Interviewer: What kind of surface does the binder cover on this target, a spore coat protein from a Syntrophomonadaceae bacterium?

Designer: Mostly helical, and mixed in character. Leucine, methionine, phenylalanine and alanine side chains make greasy patches, with glutamates, glutamines and an arginine set among them. A short stretch near the target's start adds lysines. The binder lays two long helices, joined by a loop, across this surface. Everything here, the structures as well as the changes in binding, is a computer model's forecast; none of it has been observed in an experiment.

Interviewer: Here are the two chains we begin with.
Target: MKKLTPAEMLQLRELIQMEANALAMARVTHHVIQDPEFKSLSDAGIKAMENRVREMQMFINDHDLIPRGVQ
Starting binder: SISEVKAYIKNFKKFVEKANAAKAKAKERLKDGDRGEFFLKLFGDLAESKAAFADKLKAFLRKKYGDDDDDEDELEEALDELDEIEEELEE

Structure prediction before any mutation:
Amino acid sequence: MKKLTPAEMLQLRELIQMEANALAMARVTHHVIQDPEFKSLSDAGIKAMENRVREMQMFINDHDLIPRGVQ
Amino acid sequence: SISEVKAYIKNFKKFVEKANAAKAKAKERLKDGDRGEFFLKLFGDLAESKAAFADKLKAFLRKKYGDDDDDEDELEEALDELDEIEEELEE
Repeated sequence: MKKLTPAEMLQLRELIQMEANALAMARVTHHVIQDPEFKSLSDAGIKAMENRVREMQMFINDHDLIPRGVQ
Repeated sequence: SISEVKAYIKNFKKFVEKANAAKAKAKERLKDGDRGEFFLKLFGDLAESKAAFADKLKAFLRKKYGDDDDDEDELEEALDELDEIEEELEE
């Protein structure tokens, strides 16, 4: 089982934030795309971003390296 | 319109610039040990995905606007910007 260092965890959280911000912008933009092929490309990009954010969040949850108090 | 695609590309470029800045910061922050092999793989997968997306956008632009004389200058500008994005992803 591979563990993340605190520095790796911090960087991963920063990446999640960046991709989440891009995802929000992409979703707003997606609503106004009318060309079917361009809208399909936009949708594929959104889904790829969603999958990466999900994977990163699950990895953080599984490794428990961010300070959270004693359980 | 091609203006809408160009606006999309502008946002795409901003994200790539921020991702590259984060990659550079990560390389300095993670210099000790394995250099975070997991983290380097994440950036590699991100770069590959975004480069493929840029290629698809270029193909879409050529297909949609390649026969339109009125859009030729704007088409070339958009294609050049996507090429710049791909170059930035190769870092």

Interviewer: The first variant is N11M/L30V/F43I. What do those residues do beforehand?

Designer: Asn11 and Leu30 sit on the binder's first helix, Phe43 on its second. Asn11 only grazes the target's Met25 and Thr29, Leu30 rests on Ala7 and Glu8, and Phe43 covers Leu15. With all three substitutions, predicted binding is unchanged, so the starting design remains the incumbent. Met11 now reaches the target's Met25 and Ala26, but Val30 loses steady contact, while Ile43 stays on Leu15. A gain at one site may be offsetting a loss at another; the variant can't separate them.

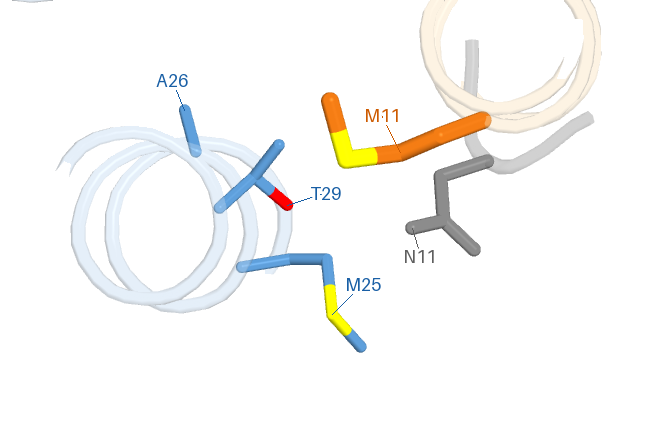
Close-up of N11M near the target's Met25, Ala26 and Thr29, with the old side chain in gray, the new one in orange and the target's residues in blue. Here and below, any dashes link polar atoms that lie close in one sampled model; the text follows the consensus of the predictions, so the two can differ.

Interviewer: Next is L30R alone, which puts a positive charge where Leu30 meets the target's Ala7 and Glu8. Does that charge find a partner?

Designer: No. Arg30 makes no steady contact, not even with the target's Glu8. Predicted binding is again unchanged, and the incumbent stays. Leu30 probably contributes little in this design, since losing its contacts costs nothing visible.

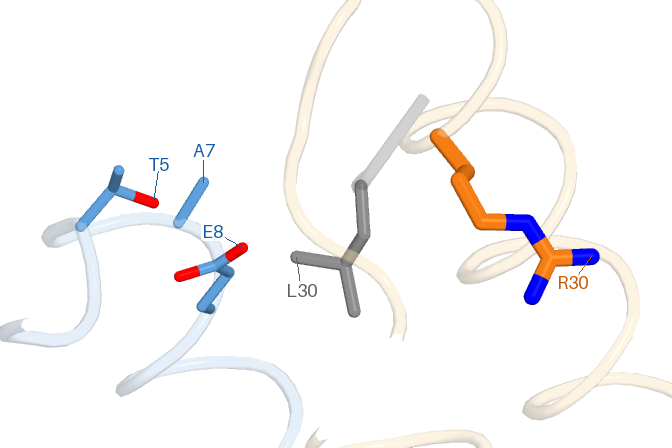
Close-up of L30R near the target's Thr5, Ala7 and Glu8.

Interviewer: Now R35H, in the loop between the helices. What is Arg35 doing there?

Designer: Nothing steady, although the target's Lys2, Leu4 and Glu8 are close by. With histidine, predicted binding is greatly improved, and this variant becomes the incumbent. The His35 side chain hydrogen-bonds to the target's Glu8 and to the backbone of Lys2, and the residue's own backbone also bonds to Glu8. It packs against Lys2, Leu4, Glu8, Phe59 and His63 as well. The likely reason is that a histidine ring is both flat enough to pack and polar enough to hydrogen-bond. The neighboring Asp34 also gains contacts with Lys2 and Glu8.

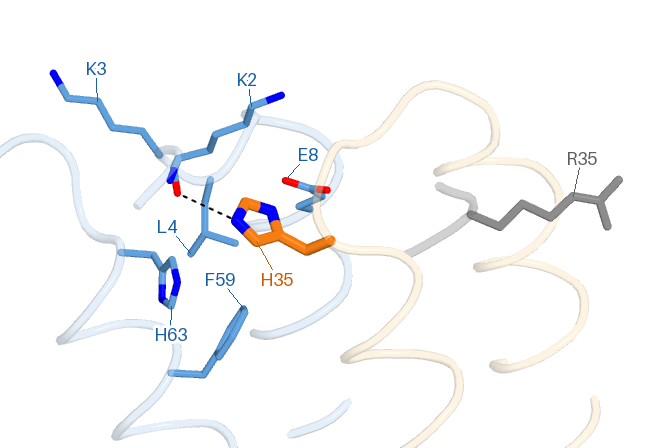
Close-up of R35H near the target's Lys2, Lys3, Leu4, Glu8, Phe59 and His63, with the old binder laid onto the new pose.

Interviewer: Y8F/F15Y takes a hydroxyl away from one first-helix ring and gives one to another. What do the two rings touch?

Designer: Tyr8 lies on the target's Phe38, and Phe15 on Met18, Glu19 and Ala22. Swapping both leaves predicted binding unchanged, so the R35H design is still the incumbent. Phe8 keeps Phe38 and adds Thr29. Tyr15 gains a hydrogen bond to Glu19 and touches Met49, but gives up Met18. That trade may roughly balance, though the two substitutions aren't tested apart.

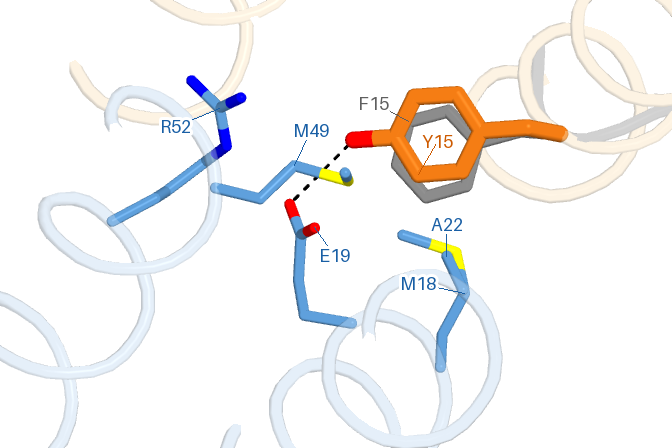
Close-up of F15Y near the target's Met18, Glu19, Ala22, Met49 and Arg52.

Interviewer: R29K/F38M/F60I keeps one charge and replaces two aromatic rings. What is at stake?

Designer: Quite a few contacts. Arg29, on the first helix, packs on the target's Ala7 and Leu10, hydrogen-bonds to Gln11 and forms a salt bridge with Glu14. On the second helix, Phe38 covers Glu55 and Phe59, while Phe60 covers Asp35, Glu37, Phe38 and Leu41. Predicted binding is greatly reduced, and the incumbent is kept. Lys29 merely brushes Gln11, Met38 keeps only Phe59, and Ile60 keeps Glu37 and Leu41. The lost salt bridge is a plausible cause, but three substitutions share the blame.

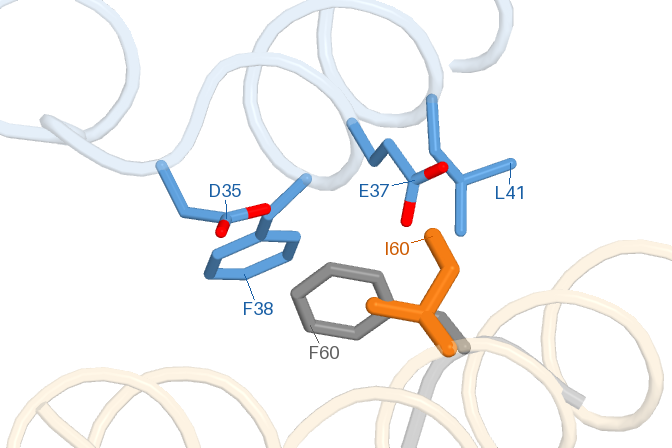
Close-up of F60I near the target's Asp35, Glu37, Phe38 and Leu41.

Interviewer: S49D/F53Q makes the second helix more polar. What are Ser49 and Phe53 touching?

Designer: Ser49 has only faint contact with the target's Ala48 and Arg52, whereas Phe53 packs on Leu41 and Gly45. Predicted binding is improved, and the pair joins R35H in the new incumbent. Asp49 forms a salt bridge with Arg52, while Gln53 holds Leu41 and Gly45 only loosely. Opposite charges pairing at position 49 is the likelier source of the gain, although the pair is never split.

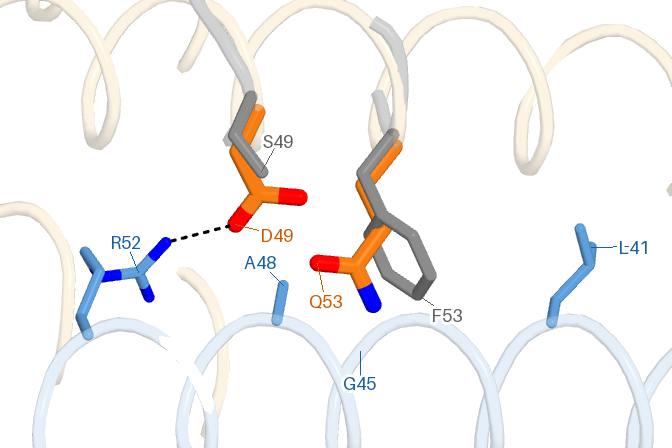
Close-up of F53Q and S49D near the target's Leu41, Gly45, Ala48 and Arg52.

Interviewer: E4L/A22Q/G33H touches three separate places. What do they offer beforehand?

Designer: Rather little. Glu4, early in the first helix, grazes the target's Val32 and Phe38. Ala22, further along that helix, has a backbone hydrogen bond to Gln11. Gly33, in the loop, barely meets Glu8. Predicted binding is improved, and all three substitutions carry forward into the incumbent. Leu4 packs on Val32, Ile33 and Phe38; Gln22 hydrogen-bonds to Gln11 and covers Leu15; His33 hydrogen-bonds to Thr5 and packs on Thr5 and Glu8. Each new side chain suits its surroundings, greasy or polar, but their shares can't be told apart.

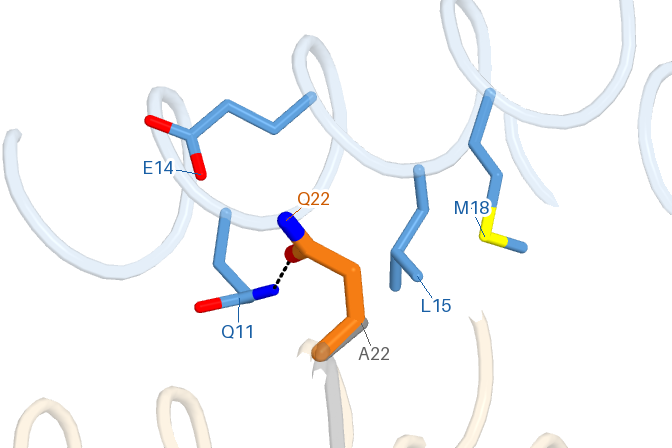
Close-up of A22Q near the target's Gln11, Glu14, Leu15 and Met18.

Interviewer: Y8F/L42F/F60I reshapes three hydrophobic contacts. Where do they start from?

Designer: Tyr8 now touches the target's Phe38 and Ser42, Leu42 on the second helix covers Arg52 and Met56, and Phe60 still spans Asp35 to Leu41. Predicted binding is unchanged, so the incumbent stands. Phe8 keeps both its contacts, Phe42 adds Leu15, and Ile60 loses Asp35 and Phe38. The surface seems to tolerate these swaps between hydrophobic side chains, at least in combination.

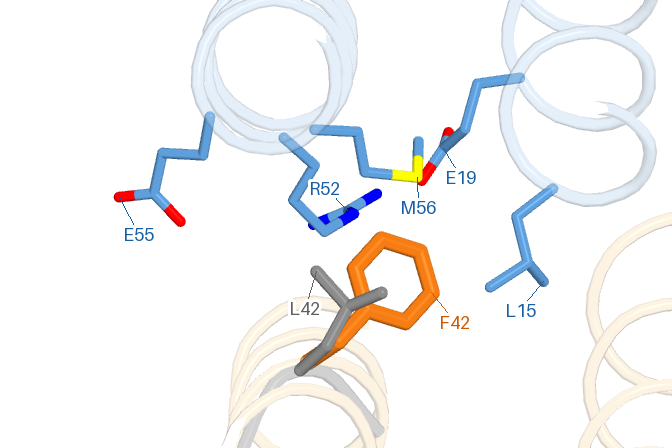
Close-up of L42F near the target's Leu15, Glu19, Arg52, Glu55 and Met56.

Interviewer: Q22A/H35Y/L46P reverses one earlier substitution, trades His35 for a larger ring and puts a proline in the second helix. What does Leu46 do?

Designer: It packs on the target's Arg52. Gln22 and His35 still hold the contacts they gained earlier. Together, the three changes leave predicted binding greatly reduced, and the incumbent is unchanged. Ala22 hardly touches the target, Tyr35 packs on Met1, Leu4 and Phe59 but makes no hydrogen bond, and Pro46 has no steady contact. Arg29 also loses its salt bridge with Glu14. Proline disfavors the middle of a helix, so it may do much of the damage, but the variant doesn't isolate it.

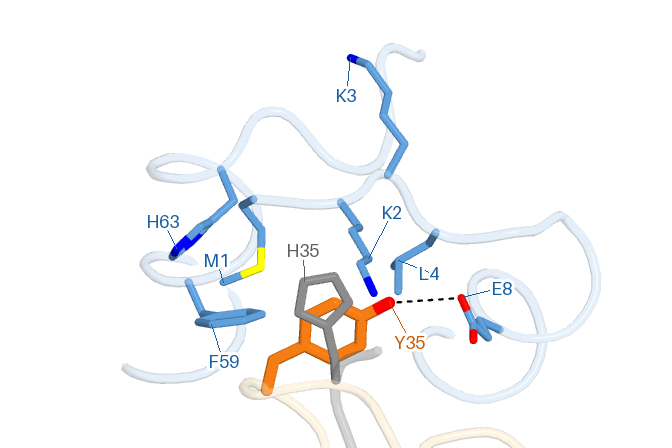
Close-up of H35Y near the target's Met1, Lys2, Lys3, Leu4, Glu8, Phe59 and His63.

Interviewer: What about V5L/F60H, which enlarges one side chain and makes another more polar?

Designer: Val5, on the first helix, packs on the target's Phe38, and Phe60 is in its usual place near the end of the interface. Predicted binding is unchanged, and the incumbent holds. Leu5 still sits on Phe38. His60 hydrogen-bonds to Asp35 and Glu37 while packing on Glu37, Phe38 and Leu41. Those polar gains may simply replace what the phenylalanine provides.

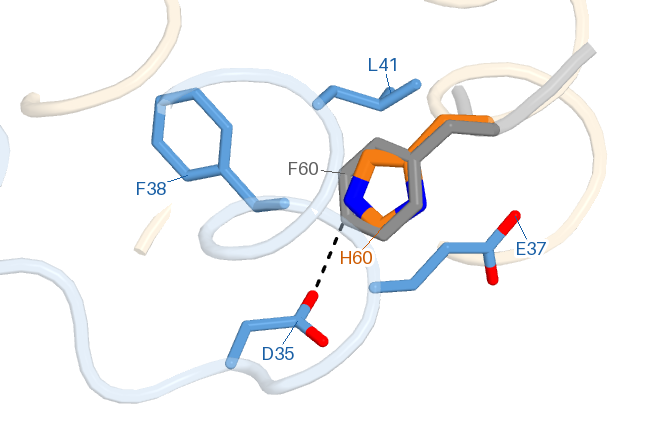
Close-up of F60H near the target's Asp35, Glu37, Phe38 and Leu41.

Interviewer: R29K/L42E/D49R shuffles charges. Which existing contacts does it put in play?

Designer: Arg29's contacts with the target's Ala7, Leu10, Gln11 and Glu14, Leu42's packing on Arg52 and Met56, and Asp49's salt bridge with Arg52. Predicted binding is greatly reduced, and the incumbent remains. Lys29 has no steady contact. Glu42 does pair with Arg52, but it also sits near Glu55, and Arg49 faces Arg52 with the same charge. Repulsion probably contributes, alongside the loss at position 29.

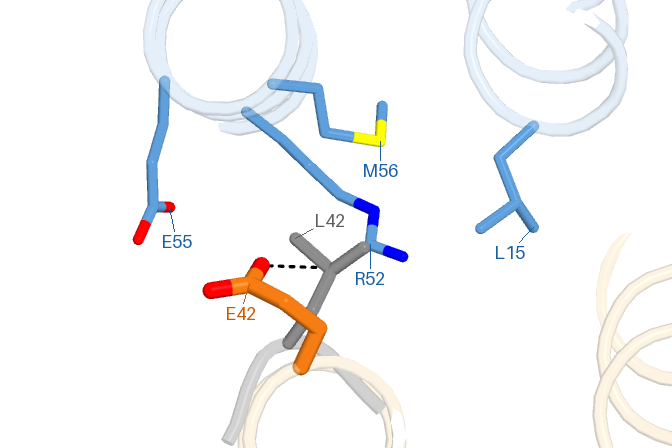
Close-up of L42E near the target's Leu15, Arg52, Glu55 and Met56.

Interviewer: L4V/F60W trims one side chain and enlarges another. What happens to their contacts?

Designer: Leu4 starts on the target's Val32, Ile33 and Phe38, and Phe60 on Asp35, Glu37, Phe38 and Leu41. Predicted binding is unchanged, so nothing is carried forward. Val4 keeps only Val32. Trp60 loses Leu41 but gains a hydrogen bond to Asp35. The two effects may cancel, or both may be small.

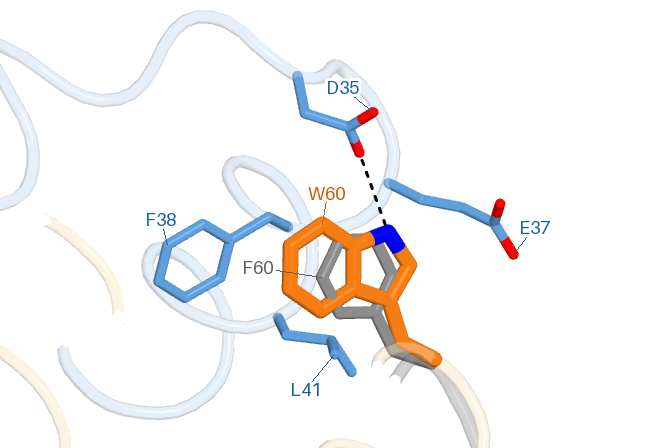
Close-up of F60W near the target's Asp35, Glu37, Phe38 and Leu41.

Interviewer: H35N/L42V/L46I returns to the loop and trims the second helix. Can asparagine stand in for His35?

Designer: Only in part. His35 starts with its full set of contacts, Leu42 covers the target's Arg52 and Met56, and Leu46 covers Arg52. Predicted binding is reduced, and the incumbent stays. Asn35 keeps the hydrogen bonds to Glu8 but loses the one to Lys2's backbone, along with packing on Lys2, Leu4 and His63. Val42 loses Arg52, while Ile46 keeps it. Asparagine is polar but has no ring, which probably matters here.

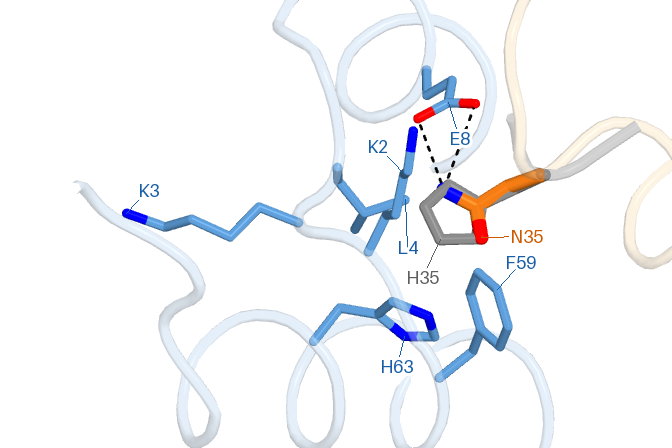
Close-up of H35N near the target's Lys2, Lys3, Leu4, Glu8, Phe59 and His63.

Interviewer: H35L/K56A tries the opposite, a greasy side chain in the loop. What does Lys56 contribute?

Designer: It packs on the target's Leu41 from the second helix, and Ala56 still does. Predicted binding is reduced, leaving the incumbent in place. Leu35 touches Glu8 and Phe59 but makes no hydrogen bonds, and Asp34 loses its backbone bond to Glu8. The lost polar contacts at the loop are the likelier explanation.

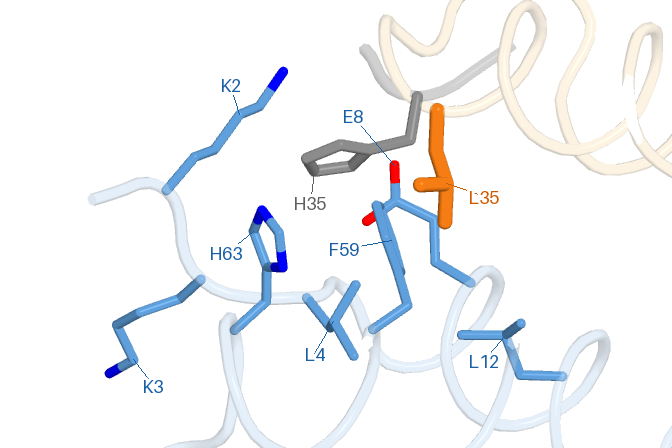
Close-up of H35L near the target's Lys2, Lys3, Leu4, Glu8, Leu12, Phe59 and His63.

Interviewer: F15W comes by itself. Does a bigger ring help over the target's Met18, Glu19 and Ala22?

Designer: Predicted binding is reduced, and the incumbent keeps Phe15. Trp15 still packs on Met18 and Ala22 but exchanges Glu19 for Asn21, and the binder's Phe38 loses Met56. The contacts explain this only partly; tryptophan may just be too large for the site.

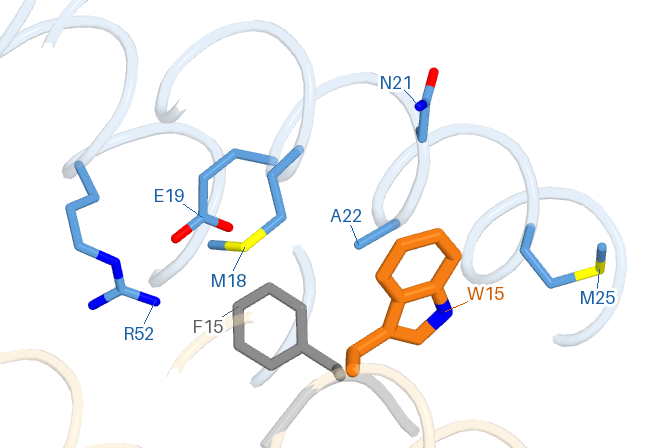
Close-up of F15W near the target's Met18, Glu19, Asn21, Ala22, Met25 and Arg52.

Interviewer: F15W/K25E/L46I brings that tryptophan back with two companions. What is Lys25's role?

Designer: From the first helix, it forms a salt bridge with the target's Glu14. Leu46 packs on Arg52. Predicted binding is greatly reduced, so the incumbent survives. Trp15 keeps Phe15's three contacts and Ile46 keeps Arg52, but Glu25 now confronts Glu14 with a like charge. That reversal probably adds to the cost already predicted for F15W alone.

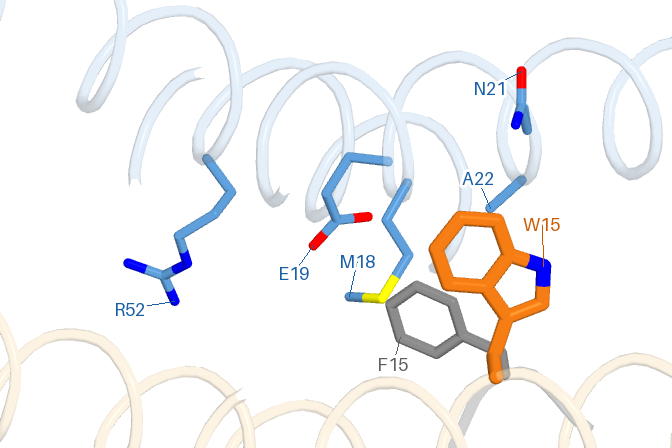
Close-up of F15W, in the variant with K25E and L46I, near the target's Met18, Glu19, Asn21, Ala22 and Arg52.

Interviewer: And H35L/L57M, with leucine in the loop again beside a different partner?

Designer: Leu57, on the second helix, packs on the target's Phe38; His35 is as before. Predicted binding is reduced, and the incumbent is retained. Met57 keeps Phe38 and adds Leu41. Leu35 packs on Leu4, Glu8 and Phe59 without a hydrogen bond, and Asp34 loses its contacts with Lys2 and Glu8. As with the earlier leucine, missing polar contacts are the probable reason.

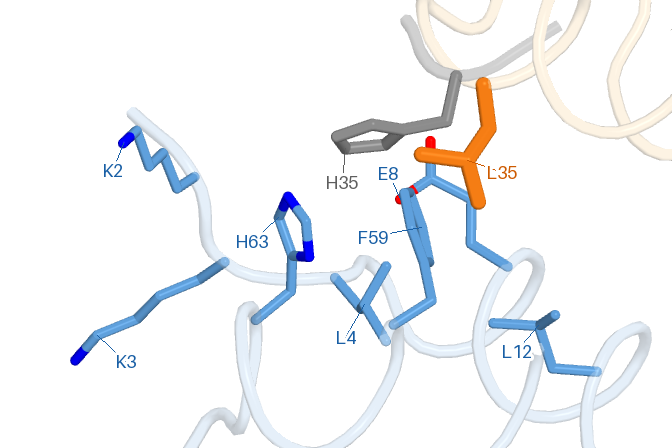
Close-up of H35L, in the variant with L57M, near the target's Lys2, Lys3, Leu4, Glu8, Leu12, Phe59 and His63.

Interviewer: So which design stands as the overall best?

Designer: The one carrying E4L, A22Q, G33H, R35H, S49D and F53Q. Its predicted binding is greatly improved over the start.
Final binder: SISLVKAYIKNFKKFVEKANAQKAKAKERLKDHDHGEFFLKLFGDLAEDKAAQADKLKAFLRKKYGDDDDDEDELEEALDELDEIEEELEE

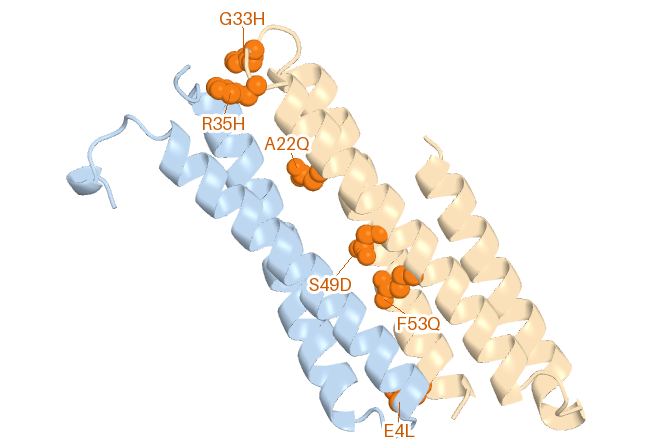
The whole final complex, with the target in pale blue, the binder in pale orange and the side chains that differ from the start as orange spheres.

Interviewer: What, then, does this target want from a binder?

Designer: The predictions favor a histidine at loop position 35 above all. It gives the clearest gain on its own, and every variant that replaces it with tyrosine, asparagine or leucine is predicted to be weaker, though always with other substitutions present. The site seems to want a ring and hydrogen bonding together, against the target's Lys2, Glu8 and Phe59.

Charge should complement the target. Arg29 and Lys25 face Glu14, and Asp49 faces Arg52. Variants that lose or reverse these pairings fare badly in the predictions, again in combinations. Lysine doesn't keep Arg29's contacts, despite having the same charge.

Position 15 favors a phenylalanine over the target's Met18 and Ala22; tyrosine looks tolerable, tryptophan too big. Position 60 is more forgiving: histidine and tryptophan appear in variants with unchanged predicted binding, as does isoleucine in one of its two. Position 4 suits a hydrophobic side chain near Val32, and leucine and valine look similar there. Gln22 and His33 add plausible polar contacts, but their separate worth is unknown. What the predictions advise against is a proline within the second helix, like charges facing each other, and a loop residue at 35 that can only pack or only hydrogen-bond.